Nanobody substitutions against a bacterial DUF1330 domain-containing protein

A glutamine on one helix of this bacterial DUF1330 domain-containing protein is the most distinctive residue of the site: the starting nanobody surrounds it with hydrogen-bonding side chains. The structures and binding effects described here are model predictions and should not be taken as experimental results.

Target sequence: MNKQNLSRRQFLGSSSAAGLAIASGLGVTQSANAHVVEINAISPTQEQLQEFLALPEQPVVMVNLLKFKADGGAAEYAKYSAGVGPLLEKVGARIIFSSTTAMCFLGNGDWDAIALVEYPRPAALLQMSSSPEYQAIAGFRQDGLAGQINYAVWQNA

Starting nanobody sequence: QVQLQESGGGLVQPGGSLRLSCAASGLTGEILYMSWYRQAPGKERELVATTVYYFGGEQYADSVKGRFTISRDNAKNTVSLQMNSLKPEDTAVYYCNLMTIDLTTSEEYWGQGTQVTVSS

In silico complex, binder last:
Amino acid sequence: MNKQNLSRRQFLGSSSAAGLAIASGLGVTQSANAHVVEINAISPTQEQLQEFLALPEQPVVMVNLLKFKADGGAAEYAKYSAGVGPLLEKVGARIIFSSTTAMCFLGNGDWDAIALVEYPRPAALLQMSSSPEYQAIAGFRQDGLAGQINYAVWQNA
Amino acid sequence: QVQLQESGGGLVQPGGSLRLSCAASGLTGEILYMSWYRQAPGKERELVATTVYYFGGEQYADSVKGRFTISRDNAKNTVSLQMNSLKPEDTAVYYCNLMTIDLTTSEEYWGQGTQVTVSS
Repeated sequence: MNKQNLSRRQFLGSSSAAGLAIASGLGVTQSANAHVVEINAISPTQEQLQEFLALPEQPVVMVNLLKFKADGGAAEYAKYSAGVGPLLEKVGARIIFSSTTAMCFLGNGDWDAIALVEYPRPAALLQMSSSPEYQAIAGFRQDGLAGQINYAVWQNA
Repeated sequence: QVQLQESGGGLVQPGGSLRLSCAASGLTGEILYMSWYRQAPGKERELVATTVYYFGGEQYADSVKGRFTISRDNAKNTVSLQMNSLKPEDTAVYYCNLMTIDLTTSEEYWGQGTQVTVSS
């Protein structure tokens, strides 16, 4: 397999046969090439947006795994953070957990921060992100991040 | 009421170009995405291209990548599809699709369609 062809389709990296999914960065084995942090400039697909809008109308938690650009990325992202709070409040969302990574304890993920944001309904995120007010600060987020992964999750009782 | 006004379809020879346009009016919410779909006779409607207003991502069906370009004019709420290097397989009715979102609902709208015919 040509190395260039493989890296075009898949993120680099691999993991050993993992013991516990809870303790690892999922313990899931993909192709021999492990992924690298995905570039922040890519938006969700139309299909992802449709699936997201089809989720039950109930509170949803967005998990943000964030990697900052090395040259001033954290400072640029902080401009976004300063602006987004009022917008979250306007749609009834709230930051329920914000963090800075102390270390990767198991696995080889390289994330700088993890944040959890609760939205009252999935549509609230898209209402906020599509608004002119959000678009005015969205550039700070894009310019601050080298990569991100976002999950929509249900909080268990 | 929301209306989608499509234009630009027609007859063209293989290898030719067309530019489709779709203007949205009467919007009461924000645009989440605008898309072009197409439907050839006897086939299912398929997604051709999308522009997503979340960071402005653009997506294309594999069959049109490199030949078609979606673009938008936010001030006019208009989306366009530049179609180059047209093939007989591109013959279809092309539909504009709009998804809107506000604080209470999301809504989908469809244009009436415009015929594109690539002559054999």

Residues are numbered sequentially along each chain, without an antibody numbering scheme. The glutamine is target Q46, which hydrogen-bonds to binder S35, Y37 and T50. Its helix continues through L49, Q50 and L53, and the loop before it supplies S43, P44 and T45. A second helical stretch of the target presents L126, Q127, S129 and S130 to the binder's CDR loops. Each step is compared with the parent sequence, meaning the best design up to that point.

1. Y54P replaces a CDR2 tyrosine that rests against target S129. Predicted binding is stronger, and this becomes the parent sequence. The proline packs on target L49 and L126, while binder L32 reaches target L53, F55 reaches target Y134, and the Y53 backbone hydrogen-bonds to target Q135. A compact nonpolar ring probably suits these leucines, and proline may also restrain the loop in a useful shape.

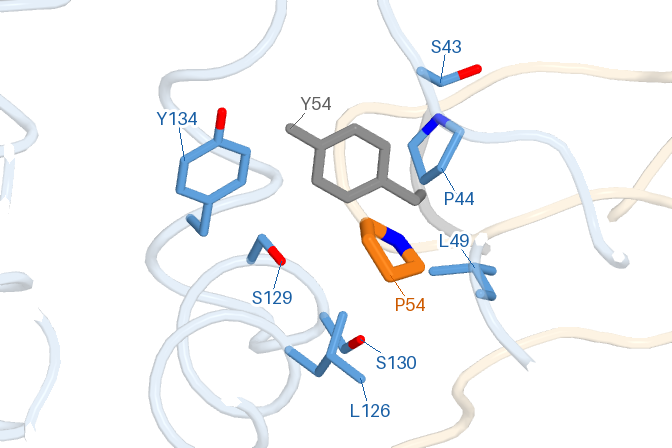
Y54P near target L49, L126 and S129, with the old side chain gray, the new one orange and target residues blue. Each close-up shows one of several predicted models, with close polar atoms joined by dashes; a bond that most other predictions lack is treated as absent in the text.

2. Y53K changes the neighboring tyrosine, which lies on target S130 and bonds to Q135 through its backbone. The ranking is essentially unchanged, so the tyrosine stays. Lysine keeps both interactions, adding a hydrogen bond to the S130 backbone and packing on Q135, but binder P54 loses target L49. The backbone bond needs no particular side chain, which may explain the tolerance.

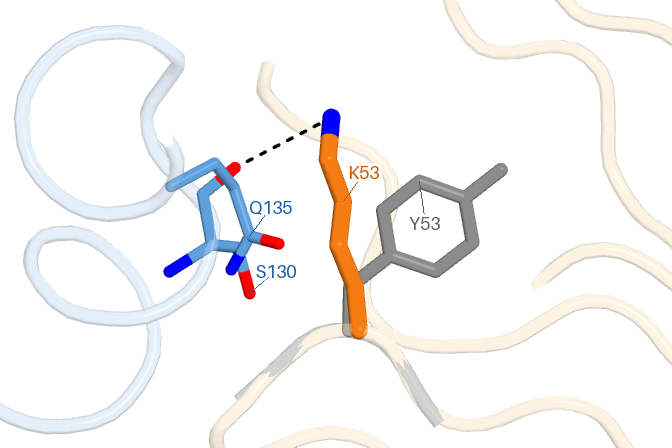
Y53K beside target S130 and Q135.

3. In CDR1, E30N exchanges a glutamate that sits against target S130 and S131. The calculation favors the substitution, and it is carried forward. Asparagine stays on S130 and hydrogen-bonds to the backbone of target Q127, while binder P54 picks up target S129. Unlike a carboxylate, the neutral amide can donate to a backbone carbonyl, a plausible advantage against this helix.

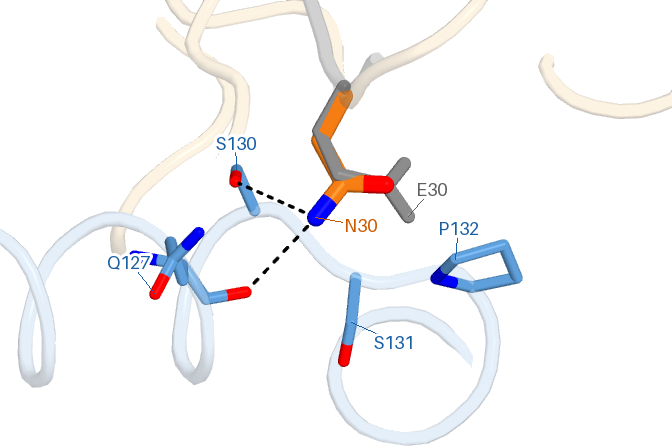
E30N with target Q127, S130, S131 and P132.

4. V52D puts an acid in place of the CDR2 valine that packs on target P44 and L49. The variant is predicted to bind worse and is dropped. Aspartate finds a hydrogen bond to target S43 but gives up the valine's packing. Binder T50 also loses its bond to target Q46, and P54 leaves L49. The new polar contacts probably cannot pay for placing a charge against a nonpolar patch.

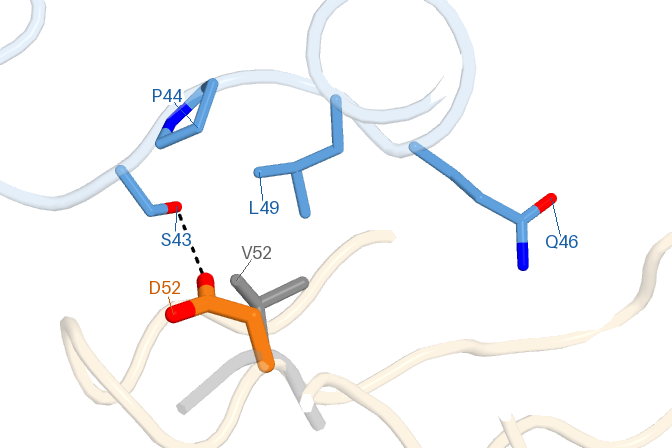
V52D among target S43, P44, Q46 and L49.

5. This step combines L32V, G57L and L103V. In the parent sequence, L32 spans target L53 and L126, G57 grazes target S43, and the L103 backbone bonds to target Q127. Predicted binding is far weaker, and none is kept. V32 only skims the target, L57 packs on S43, and the V103 backbone bonds to target R121 instead. Binder Y53 also loses its hold on target S130 and Q135. Shortening the leucine at 32 is a plausible cause, but the effects cannot be separated.

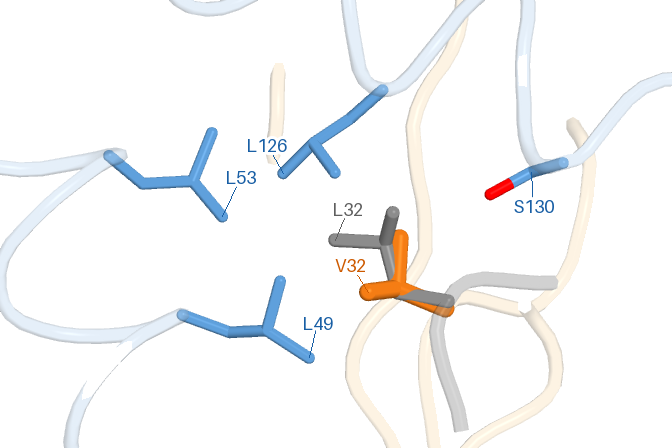
L32V facing target L49, L53, L126 and S130.

6. V52I, P54F and L103E enter together. V52 touches target P44 and L49, P54 covers L49, L126, S129 and S130, and L103 has its backbone bond to Q127. The result ranks about level with the parent sequence, which is retained. I52 holds L49, and F54 covers much of the proline's patch while taking over the backbone bond to target Q135 from binder Y53. E103 preserves the Q127 bond. Similar contacts made by different residues may account for the even outcome.

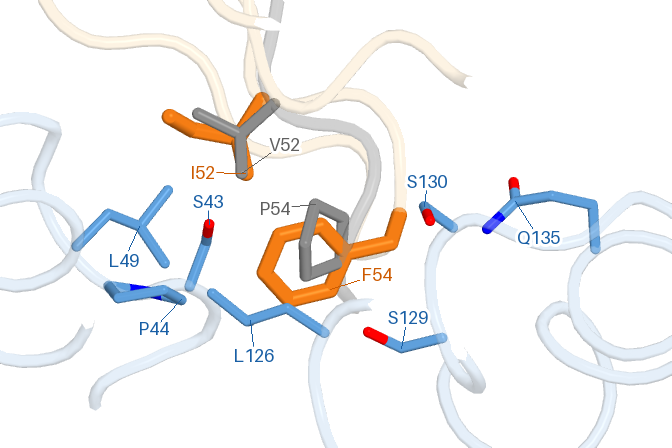
P54F and V52I near target P44, L49, L126, S129 and Q135.

7. V52I is now joined by Y53T and E58I, all in CDR2. V52 lies on target P44 and L49, Y53 engages S130 and Q135, and E58 has no lasting contact. This combination is a better predicted binder and becomes the parent sequence. I52 moves onto target T45 and Q46, T53 keeps the tyrosine's interactions, and I58 stays off the target. Binder L47 gains packing on Q46, and the D102 backbone bonds to target Q127, although F55 and R72 lose bonds to target R141 and Q135, respectively. Closer enclosure of Q46 may help, but no single substitution can be credited.

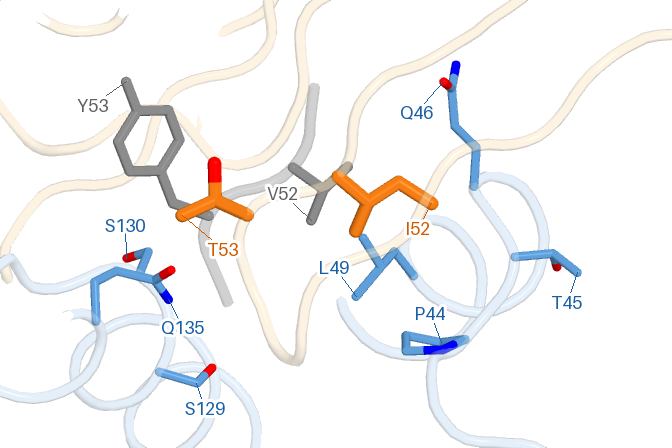
Y53T and V52I with target T45, Q46, L49, S130 and Q135.

8. Y109W enlarges a CDR3 aromatic that has no persistent contact with the target. The calculation is indifferent, and the tyrosine remains. Tryptophan makes no lasting contact either, so its extra surface apparently goes unused.

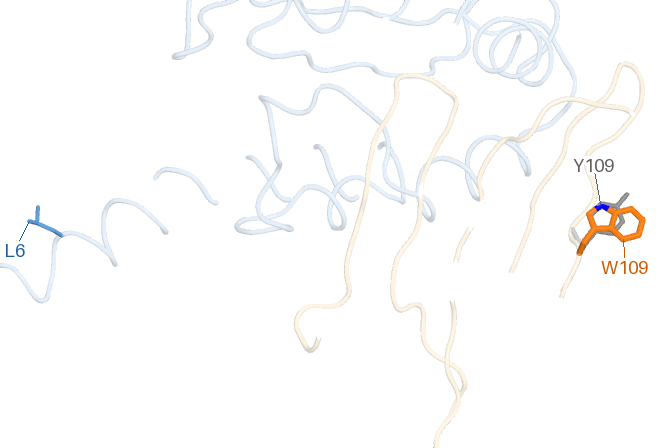
Y109W shown with target L6.

9. I52L moves the branch point of the side chain lying on target T45 and Q46. Predicted binding is much the same, and isoleucine is retained. Leucine packs on target L49 instead, while binder L32 loses target L53. There seems to be room here for more than one aliphatic shape.

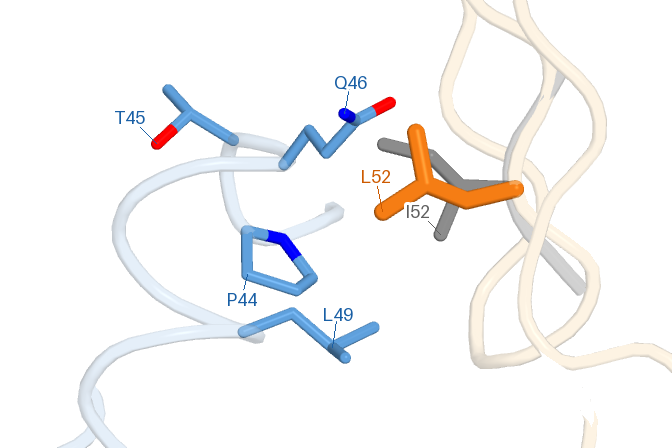
I52L among target P44, T45, Q46 and L49.

10. N30I makes the residue resting on target S130 nonpolar. The design ranks worse and is set aside. Isoleucine packs on target Q127 and S130, but binder I101 loses L126 and Q127, and T53 loses its packing on Q135. A branched hydrocarbon cannot hydrogen-bond to this polar surface and may displace its neighbors. Given the glutamate result as well, the position appears to prefer a neutral polar group.

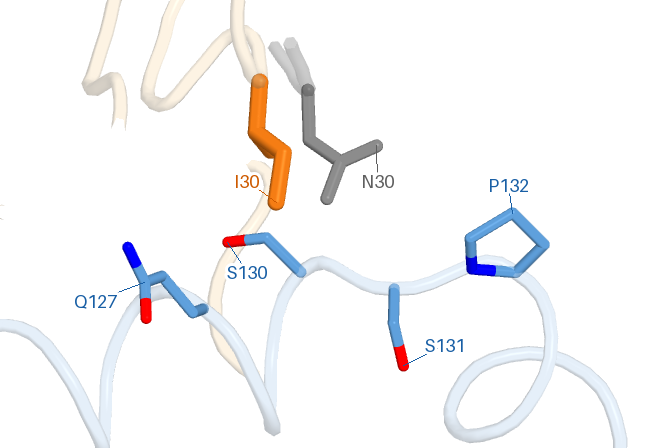
N30I beside target Q127, S130, S131 and P132.

11. T50L, G57Y and L103T are made at once. Binder T50 packs on and hydrogen-bonds to target Q46, G57 brushes S43, and the L103 backbone bonds to Q127. The set is strongly disfavored by the calculation and is discarded. No reliable binding arrangement emerges, so new contacts cannot be assigned. Losing the hydroxyl next to Q46 or crowding the glycine position could each contribute, though both ideas are conjecture.

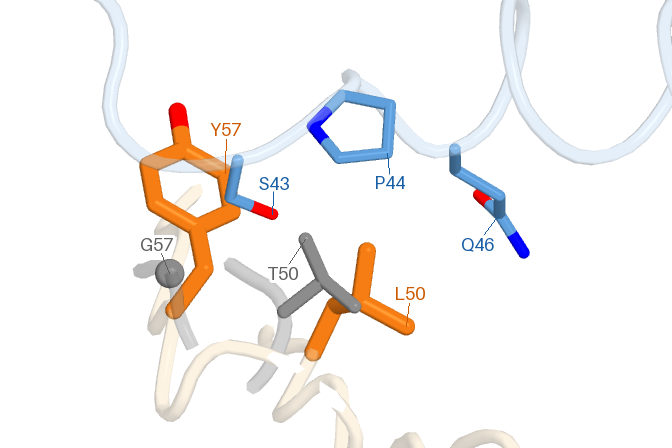
G57Y and T50L shown with target S43, P44 and Q46.

12. Y33R replaces the CDR1 tyrosine that lies across target Q46 and Q50 and hydrogen-bonds to Q50. Predicted binding is weaker, so the parent sequence stands. Arginine touches Q46 but not Q50. Around Q46, binder S35 loses its hydrogen bond and T50 its packing. The rigid ring probably both reaches Q50 and helps seat Q46, which a flexible charged chain does less well.

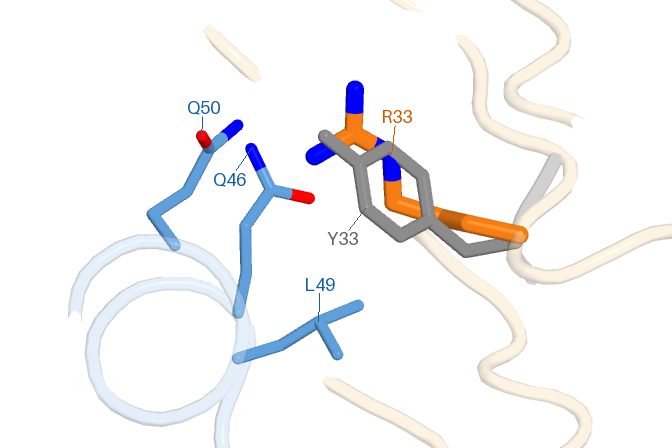
Y33R facing target Q46, L49 and Q50.

13. Y33N, T53S and L103S each shrink a side chain. Y33 engages target Q46 and Q50, T53 contacts S130 and Q135, and the L103 backbone holds Q127. The variant is a much poorer predicted binder and is not kept. N33 bonds to Q46, but binder S35 and T50 both lose their bonds to it, and the new serines make only glancing contact. The disturbance around Q46 echoes the previous step, although any of these substitutions could share in the loss.

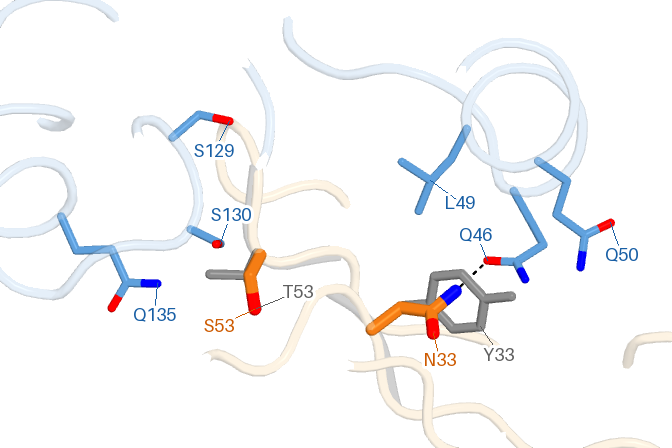
T53S and Y33N with target Q46, Q50, S130 and Q135.

14. In CDR3, S106R lengthens a serine that only just reaches target L53. The substitution is disfavored by the calculation, and serine stays. Arginine packs on L53 and hydrogen-bonds to its backbone, yet binder I101 and D102 both lose their interactions with target Q127. Accommodating the long side chain may pull CDR3 away from contacts that matter more.

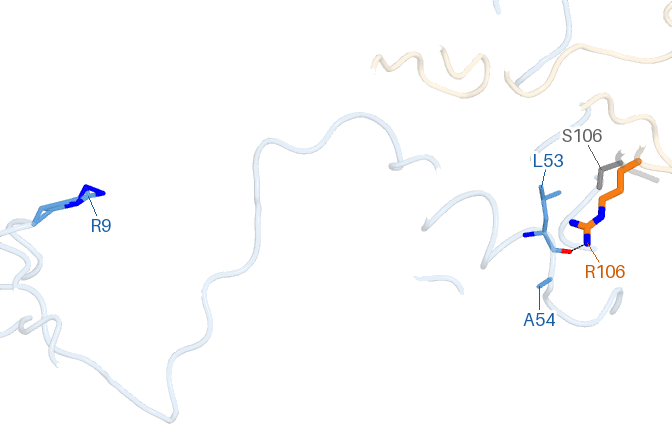
S106R near target R9, L53 and A54.

15. T53V, F55W and Y109F form the next set. T53 contacts target S130 and Q135, F55 nestles among S43, P44, L125, S129, Y134 and R141, and Y109 has no regular partner. The design is predicted to bind about as well as the parent sequence and is not adopted. The binder shifts on the target: V53 only grazes Q135, and F109 stays free. W55 trades L125 and Y134 for L49 and L126 and adds a backbone bond to target Q142. Gains and losses may roughly cancel.

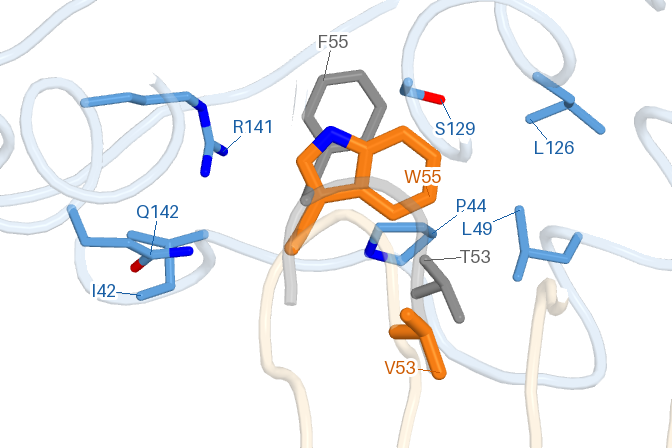
F55W and T53V near target P44, L49, L126, S129, R141 and Q142.

16. T105S removes a methyl group from a CDR3 residue with no sustained target contact. The ranking holds steady, and threonine is kept. Serine is equally unengaged. Binder L47 loses its packing on target Q46, a change that the local contacts do not explain.

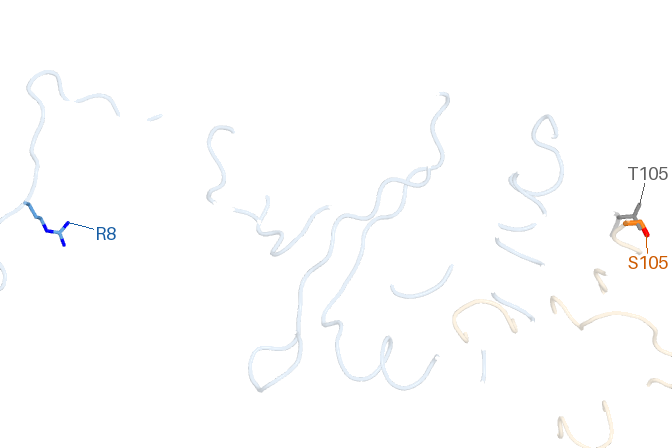
T105S shown with target R8.

17. E107D shortens a CDR3 acid that has no consistent partner on the target. Predicted binding hardly moves, leaving the parent sequence in place. Aspartate also finds no partner, while the binder F55 backbone gains a bond to target Q142. Keeping the charge at an unengaged position probably changes little.

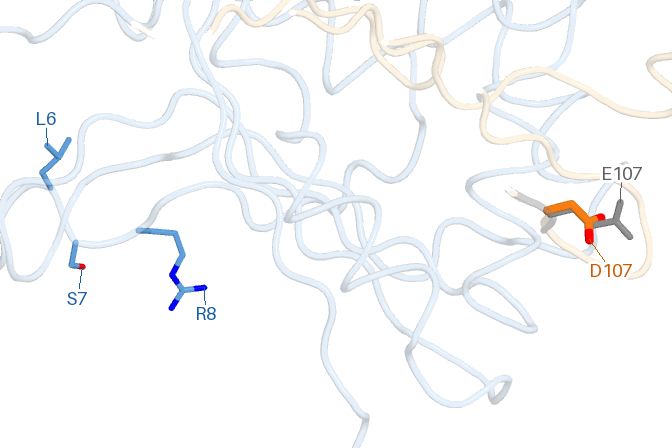
E107D shown with target L6, S7 and R8.

18. S106T adds a methyl group to the serine at the edge of target L53. It ranks neither better nor worse, and is not carried forward. Threonine packs on L53 and binder N30 bonds to target S130, but D102 loses its bond to Q127. Binder I101 keeps its contacts, which may be why threonine is tolerated where arginine is not.

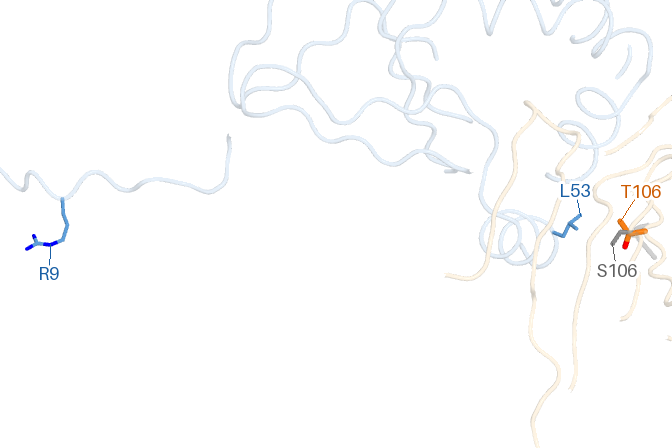
S106T beside target R9 and L53.

The best design overall comes from step 7 and carries E30N, V52I, Y53T, Y54P and E58I. It is predicted to bind far better than the starting nanobody, and its interface is modelled with confidence.

Final nanobody sequence: QVQLQESGGGLVQPGGSLRLSCAASGLTGNILYMSWYRQAPGKERELVATTITPFGGIQYADSVKGRFTISRDNAKNTVSLQMNSLKPEDTAVYYCNLMTIDLTTSEEYWGQGTQVTVSS

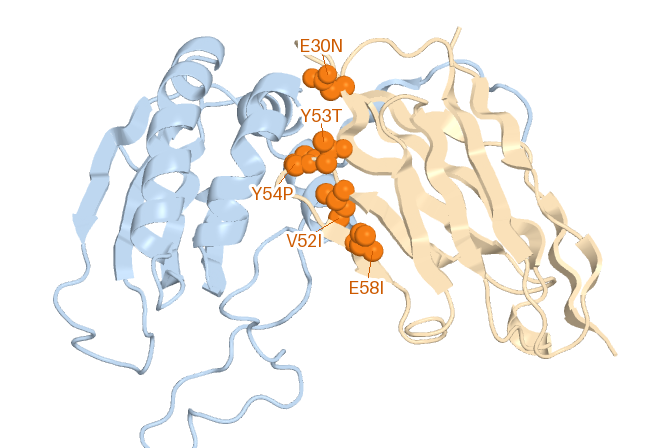
The whole final complex, with the target pale blue, the binder pale orange and the side chains that differ from the start as orange spheres.

The predictions favor a binder that encloses target Q46. Binder S35, Y37 and T50 offer it hydroxyl groups, L47 and I52 pack against it, and Q59 bonds to its backbone. Tyrosine at 33 spans Q46 and Q50, and both designs that replace it rank worse. Position 52 suits an aliphatic side chain and is a poor place for an acid.

Target L49, L53 and L126 are best met with nonpolar surface, supplied by binder L32, P54 and I101. Proline at 54 improves on tyrosine, although phenylalanine is tolerated in combination. An aromatic at 55 occupies the patch between target P44 and R141. Beside target S130, the calculation prefers asparagine at binder position 30 to either glutamate or isoleucine. Position 53 accepts varied side chains, and its backbone bonds to target Q135, much as the backbones of D102 and L103 bond to target Q127.

The predictions argue against a long charged residue at 106, where serine or threonine suffices. They also suggest caution over enlarging G57, shortening L32 or removing the T50 hydroxyl, though these changes appear only in combinations. Conservative substitutions at 105, 107 and 109 offer nothing, and an added contact is of little value when it disturbs those already made with target Q46 or Q127.